The target is tetratricopeptide repeat protein 5, from Mesangiospermae.

Target sequence: MGLALVMHRSLEGPAVFEMLNKALEVARREKRVTEERSIRILIAQMHVAKGELEEALKKFQGLVSDNPRDFRPYLCQGIIYSLLGRNEAAAEQFETYQSLVPDEFPQRIFLDDVVLEAKTKPR

Starting nanobody, numbered sequentially along its chain: QLQLVESGGGLVQAGGSLRLSCTASGSIGSAGWFRQGPGKEREFVAVIGRNPDRTYYVDSVKGRFTISRDNAKNTLYLQMNSLKSEDTAVYYCAARDKRTLLLELYWGKGTRVTVSS

Folding the sequences together gives this model.
């Protein structure tokens, strides 16, 4: 909800990654499906921020398989495909994102702006 | 890293006006204002797109607050009119770096607004 897909860079490095992995372990053990999924998205986004695009893509593909109605992985995959120069694949992901994202999600301007930038970026 | 510095906060009487500014160290994409009142969680206030006509506001400030930007100066503004005591908060600007597709938001340190009765 809110800005869940947007990473805050106030803390950096291995400590954040270790904290998220520990939180993921706890969420899985306690069967907190919604929390687990949110943590998986954050971890995959960290891979994008580090430039590990193929690893991030694998993680988002798994998130899609587990819940195809969640818009978040499609947006992130669209970004990854754009960074990889795979523009047709990116467009397909962004179309799915736009079909799934709620109309009354006020902060979506941050997300839609990224989609617009990816579509208008020169090759 | 993109750095953001807010200014323009202060003490103002209810019904008054205040203009906040946020200057970025580089080109910004979509950007917005958030606030955190005493003992409360940080909440969304307003957002503006790369296209300055694309704006959105939380219901409690619609008609009173106006977000705008000056891209030549890498600066974001929040014009706050008809201020109420409920608007008392630390106001934070947040922005995307225009030169990346990454979903990262960069945040300022905040500027305090106090609305007295």
């Amino acid at each position: 909800m809110g800005l869940a897909l947007v990473m805050h860079r106030s803390l950096e490095g291995p400590a954040v990654f270790e904290m998220l992995n520990k939180a993921l372990e706890v969420a899985r053990r306690e069967k907190r499906v919604t929390e687990e999924r949110s943590i998986r998205i954050l971890i995959a986004q960290m891979h994008v921020a580090k430039g590990e695009l193929e690893e991030a893509l694998k993680k988002f593909q798994g998130l899609v398989s587990d819940n195809p109605r969640d818009f978040r992985p499609y947006l992130c995959q669209g970004i990854i495909y754009s960074l990889l120069g795979r523009n047709e694949a990116a467009a397909e992901q962004f179309e799915t994102y736009q079909s799934l994202v709620p109309d009354e999600f006020p902060q979506r301007i941050f997300l839609d702006d990224v989609v617009l930038e990816a579509k208008t970026k020169p090759r | 890293q993109l750095q953001l510095v807010e200014s323009g906060g202060g003490l103002v009487q209810a019904g008054g006006s205040l203009r906040l500014s946020c200057t970025a160290s580089g080109s910004i994409g979509s950007a917005g204002w958030f606030r955190q009142g005493p003992g409360k969680e940080r909440e969304f206030v307003a957002v503006i797109g790369r296209n300055p006509d694309r704006t959105y506001y939380v219901d409690s400030v619609k008609g009173r607050f106006t977000i705008s930007r000056d891209n030549a100066k890498n600066t974001l503004y929040l014009q706050m009119n008809s201020l109420k005591s409920e608007d008392t908060a630390v106001y934070y600007c947040a922005a995307r770096d225009k030169r990346t597709l990454l979903l990262e938001l960069y945040w300022g340190k905040g500027t305090r607004v106090t609305v007295s009765s």

All structures and binding outcomes here are computed predictions, not measurements.

The first candidate combines Leu103→Phe and Leu105→Asp, and is predicted to bind much more weakly than the starting nanobody. Leu103 rests against the target's Leu5, Ile79 and Val114, and Leu105 against its Val6 and Phe110. The mutant cannot be placed reliably. Burying a charge among nonpolar groups is probably costly, though the bulkier ring could also be responsible.

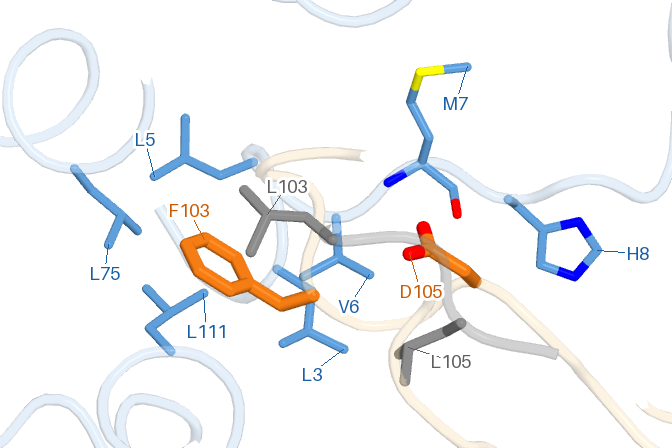
Leu103→Phe and Leu105→Asp near target Leu5, Val6 and Leu111, with old side chains gray, new ones orange and target residues blue. Throughout, dashed lines are the polar contacts of just the one model drawn; a bond that most other predictions lack is treated as absent in the text.

With Ser30→Asp, the modelled interface deteriorates sharply. The serine lies against target Phe110 and Asp113, whereas the mutant has no dependable binding position. Repulsion between the two aspartates is a likely cause.

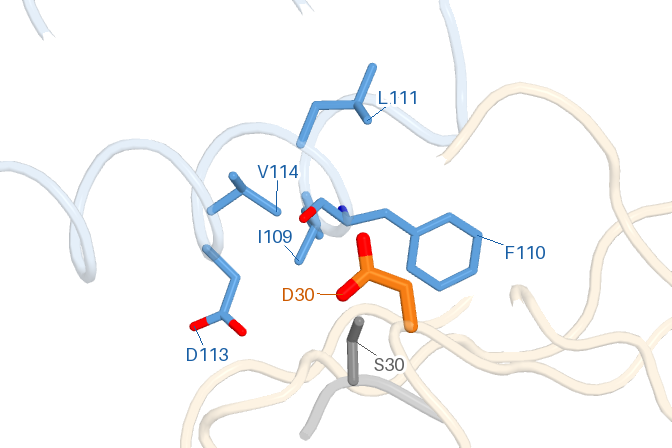
Ser30→Asp beside target Ile109, Phe110 and Asp113.

Val47→Leu is computed to be unfavorable. Valine meets target Ile109 and Phe110, and with leucine the arrangement becomes uncertain. Both side chains are hydrophobic, which suggests that shape matters here too.

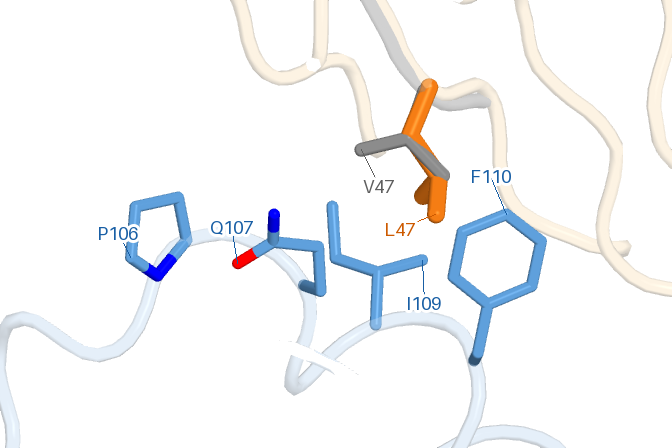
Val47→Leu with target Pro106, Ile109 and Phe110.

The candidate carrying Arg54→Phe is predicted to bind far more weakly. Arginine forms a salt bridge with target Asp112, which an uncharged ring cannot replace, and no convincing complex emerges.

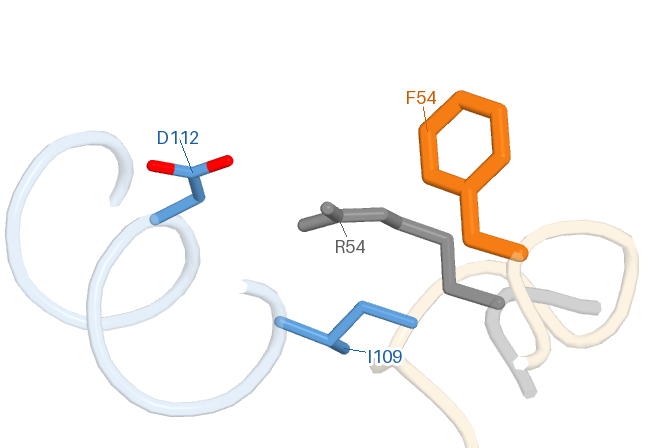
Arg54→Phe next to target Ile109 and Asp112.

Together, Arg50→Asn and Arg96→Ile are computed to be strongly unfavorable. Arg50 touches target Asp113 and pairs with Glu117, while Arg96 leans on target Val114. The new contacts are uncertain. Removing two positive charges beside an acidic helix plausibly hurts, but the effects cannot be separated.

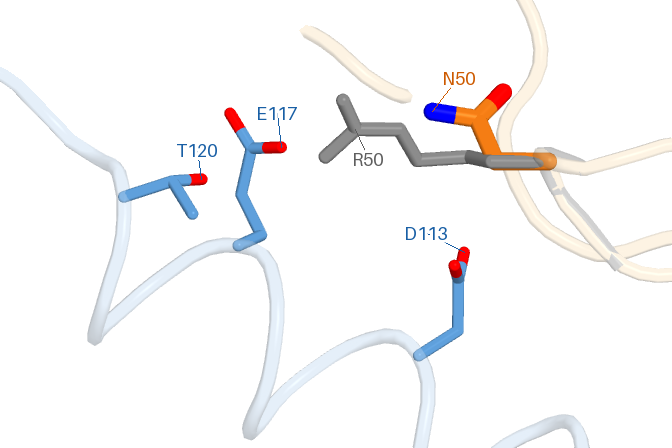
Arg50→Asn near target Asp113, Glu117 and Thr120.

When Arg54→Val is paired with Arg96→His, the modelled interface deteriorates severely. The arginines contact target Asp112 and Val114, respectively, and without them the nanobody has no clear placement. Valine cannot form a salt bridge, and histidine is shorter than arginine and usually neutral.

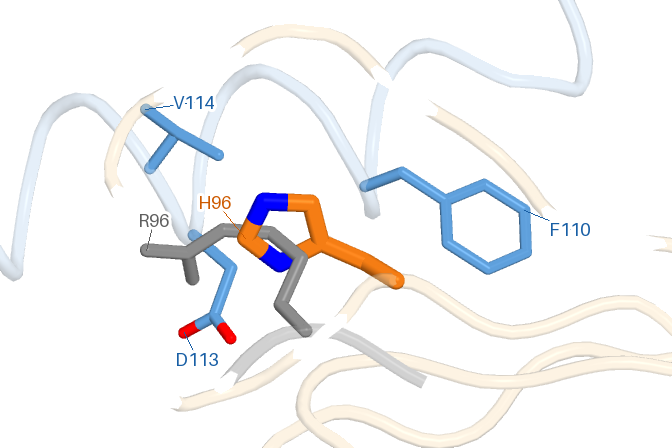
Arg96→His facing target Phe110, Asp113 and Val114.

Gly29→Tyr yields a candidate predicted to bind more weakly. The glycine has no consistent target partner and the mutant's position is uncertain, so the contacts do not explain this result.

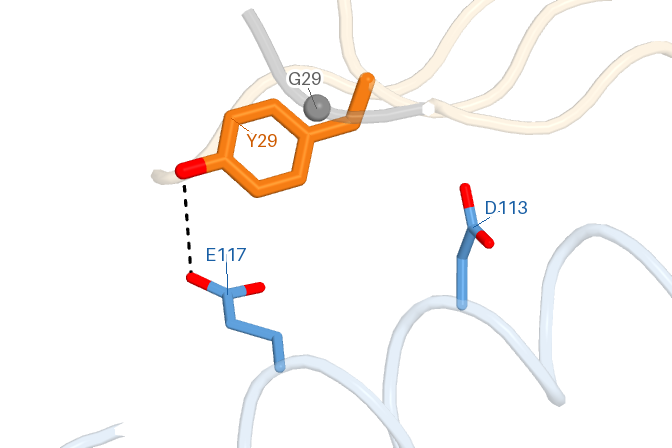
Gly29→Tyr with target Asp113 and Glu117.

Gly49→Trp is computed to be highly unfavorable. Glycine only grazes target Ile109, and the tryptophan version cannot be docked with confidence. Sparse contact need not mean spare room, and the large ring may simply not fit.

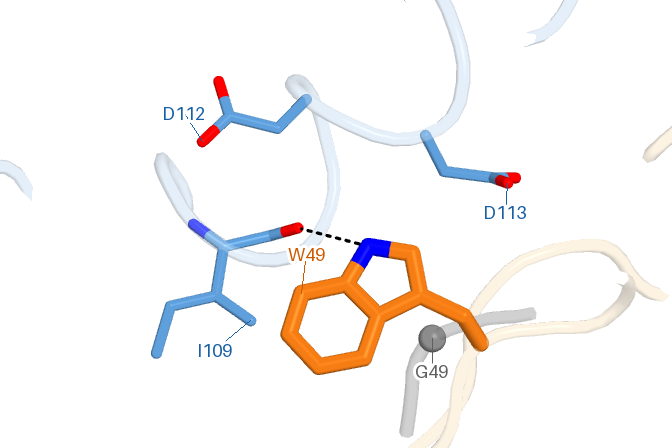
Gly49→Trp near target Ile109, Asp112 and Asp113.

With Lys98→Arg and Leu101→Ile, the modelled interface improves greatly, and this candidate replaces the starting design as the current lead. Position 98 just brushes target Glu117 either way. Ile101 keeps leucine's contacts with target Leu83, Glu117 and Ala118 and adds Ile79. Elsewhere, the binder's Ser30 and Arg54 now reach target Ile109 and its Arg96 reaches target Phe110, although its Glu104 loses a salt bridge to target Arg9. Closer hydrophobic packing may explain the gain, but neither mutation can be credited alone.

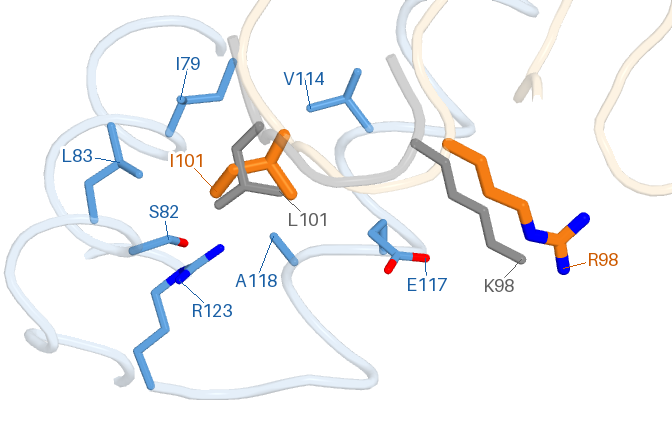
Leu101→Ile and Lys98→Arg with target Ile79, Leu83, Glu117 and Ala118.

Adding Leu102→Ser gives a nanobody predicted to bind more tightly, so the mutation is kept. In the current lead, leucine only skims target Val48 and Leu83, and the new serine hardly meets target Val114. Meanwhile, target Asp113 gains hydrogen bonds from binder Ser30 and trades a backbone hydrogen bond with binder Arg50 for a salt bridge. Binder Ile101 slips off target Ile79. Shedding an underused hydrophobic group may let the nanobody settle better around Asp113.

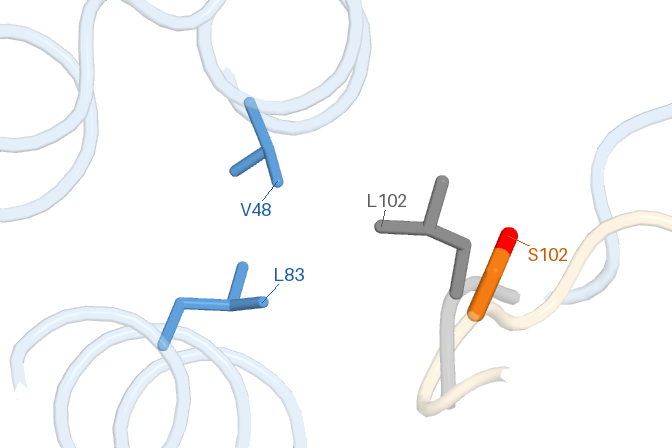
Leu102→Ser beside target Val48 and Leu83.

At the same position, Ser102→Trp is computed to be very unfavorable. Tryptophan gains real contact with target Val48, but binder Ile101 and Leu103 lose target Ser82 and Leu5, respectively. The ring seems to win its contact by displacing its neighbours.

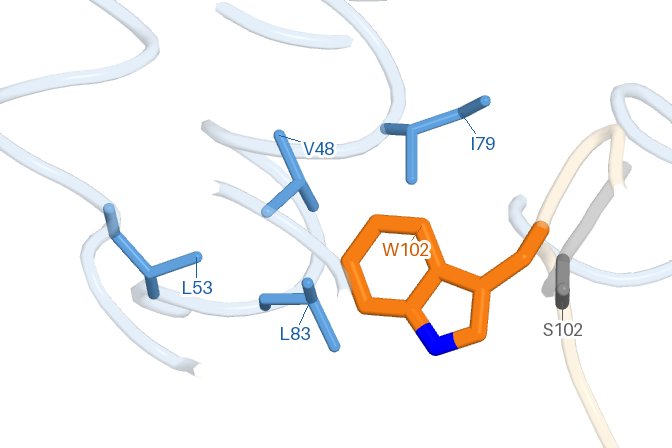
Ser102→Trp among target Val48, Leu53, Ile79 and Leu83.

With Arg96→Ile alone, the modelled interface deteriorates drastically. In the current lead, this arginine lies along target Phe110 and Val114 and forms a salt bridge with Asp113. Isoleucine offers nonpolar surface without the reach or charge, and gives no reliable complex.

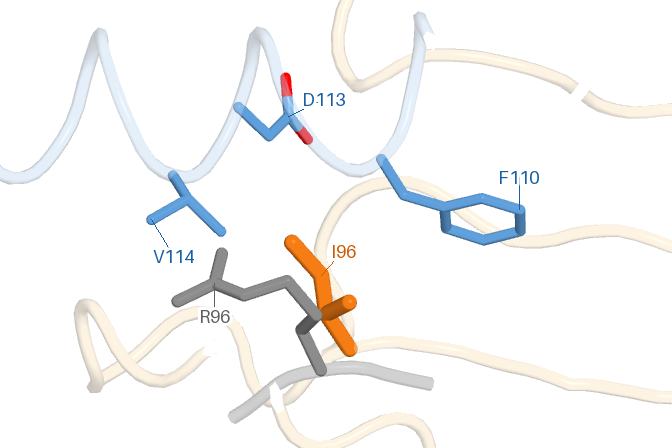
Arg96→Ile opposite target Phe110, Asp113 and Val114.

The Arg96→Thr candidate is predicted to bind much more weakly. Its contacts cannot be assigned with confidence. A short, neutral side chain, even a polar one, apparently cannot replace arginine's pairing with target Asp113.

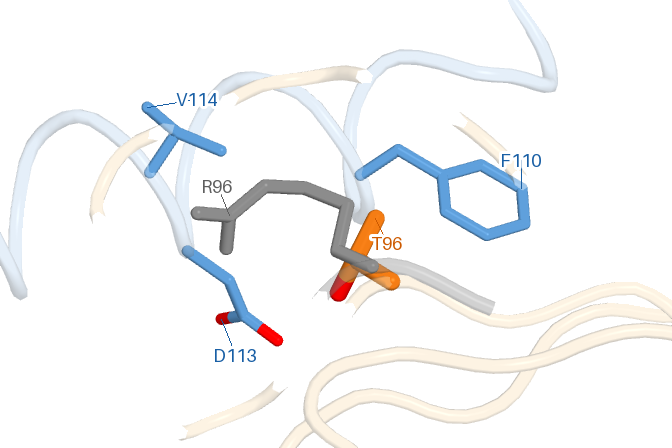
Arg96→Thr with target Phe110, Asp113 and Val114.

Combining Ser30→Trp with Val47→Ala is computed to be strongly unfavorable. Both original residues touch target Ile109 and Phe110, and the serine also hydrogen-bonds to Asp113. The mutant lacks a well-defined placement, perhaps because tryptophan crowds the helix, alanine leaves a gap, or both.

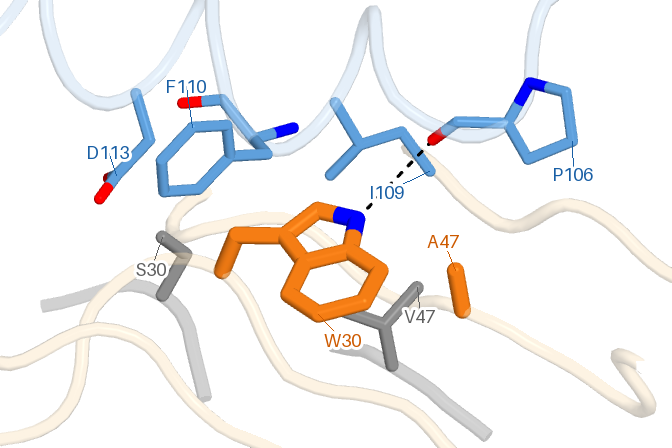
Ser30→Trp and Val47→Ala around target Ile109, Phe110 and Asp113.

With Ser30→Ala and Thr100→Glu, the modelled interface improves, and both mutations join the current lead. Alanine gives up serine's side-chain hydrogen bond to target Asp113 but keeps the backbone one, along with the packing against Ile109, Phe110 and Asp113. The hydroxyl thus appears dispensable. Position 100 stays at the fringe of target Glu117. Binder Ile101 loses contact with target Ser82 and Arg123, while binder Glu104 is no longer close to target Glu12. Relieving that repulsion may help, though the contacts do not show which mutation matters.

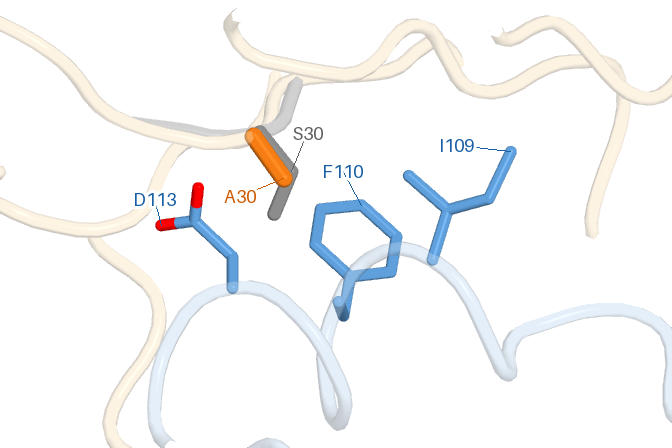
Ser30→Ala against target Ile109, Phe110 and Asp113.

Ala94→Met plus Arg96→Met produces a candidate predicted to bind far more weakly. Ala94 scarcely reaches target Phe110, whereas Arg96 both packs against it and pairs with Asp113. No trustworthy arrangement is found for the mutant. Lost charge at 96 would fit the other replacements there, but bulk at 94 may contribute.

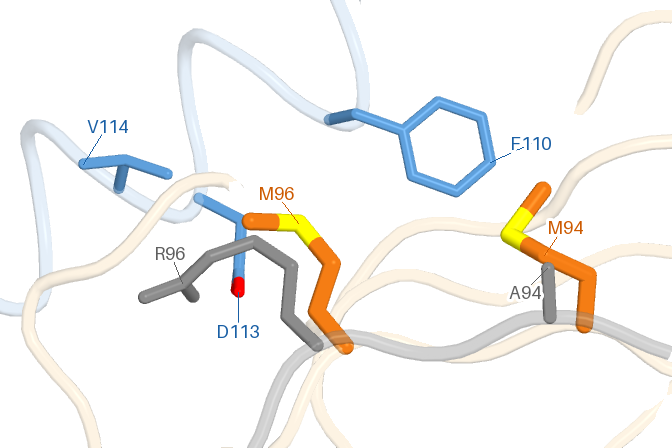
Arg96→Met and Ala94→Met near target Phe110, Asp113 and Val114.

Arg99→Gly is computed to be roughly neutral and is not adopted. Arginine makes only glancing contact with target Glu117, as glycine does with Glu117 and Lys121. Binder Ile101 and Glu104 lose their packing against target Glu117 and Arg9, respectively, at little apparent cost.

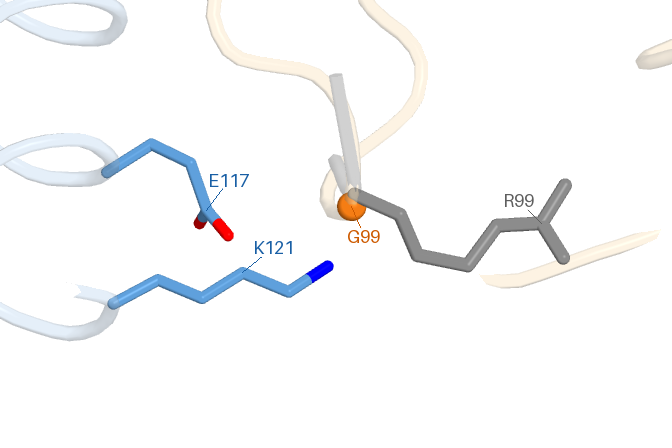
Arg99→Gly beside target Glu117 and Lys121.

Arg98→Tyr with Ile101→Met leaves predicted binding essentially unchanged, so the current lead stands. Tyrosine, like arginine, stays peripheral, brushing target Asp113 and Glu117. Methionine keeps isoleucine's contacts, now target Ile79, Glu117 and Ala118, and adds Leu83 and Val114. Further contacts appear elsewhere, including binder Leu103 with target Leu111, yet the extra packing brings no clear benefit.

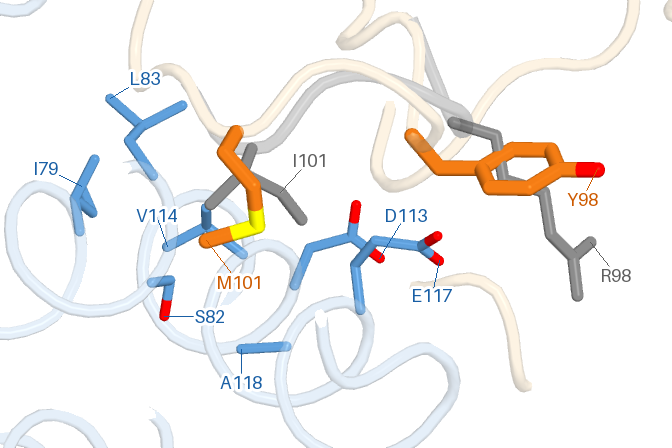
Ile101→Met and Arg98→Tyr with target Ile79, Leu83, Val114 and Glu117.

The best design overall carries Ser30→Ala, Lys98→Arg, Thr100→Glu, Leu101→Ile and Leu102→Ser. Its interface is modelled with confidence, and it is predicted to bind much more tightly than the starting nanobody.

Final sequence: QLQLVESGGGLVQAGGSLRLSCTASGSIGAAGWFRQGPGKEREFVAVIGRNPDRTYYVDSVKGRFTISRDNAKNTLYLQMNSLKSEDTAVYYCAARDRREISLELYWGKGTRVTVSS

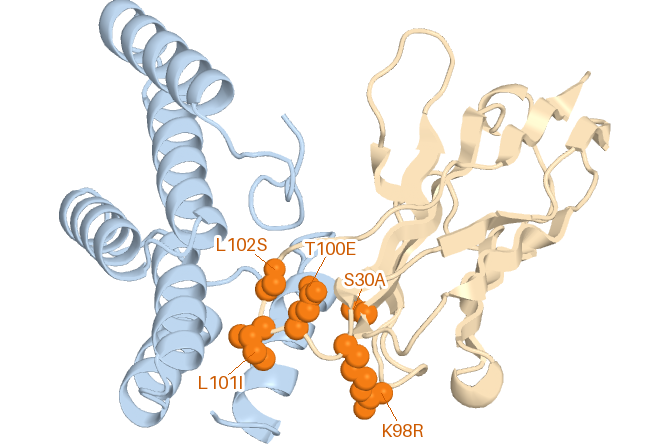
The whole final complex, with the target pale blue, the binder pale orange and side chains that differ from the start as orange spheres.

The predictions favor a binder that matches both the acidic and the hydrophobic residues of the target helix spanning Arg108 to Ala118. Binder arginines at 50, 54 and 96 pair with target Asp112, Asp113 and Glu117, and every candidate replacing one of them is computed to be much worse. Binder Ala30, Phe34 and Val47 cover the target's Ile109 and Phe110 patch, while binder Phe44 and Tyr56 meet nearby target Pro106.

In the binder's long loop, the predictions favor nonpolar side chains at 101, 103 and 105. Ile101 and Leu103 share target Ile79, and Leu105 spans target Phe110 and Val6, making a backbone hydrogen bond to the latter. Binder Glu104 adds a salt bridge to target Arg9, although an earlier lead manages without it.

Small residues are preferred at binder positions 30, 49 and 102, while 98 to 100 appear tolerant of change. The models argue against removing the paired arginines, putting an acid at 30 beside target Asp113, lengthening Val47, or placing large aromatic rings at 29, 49 or 102.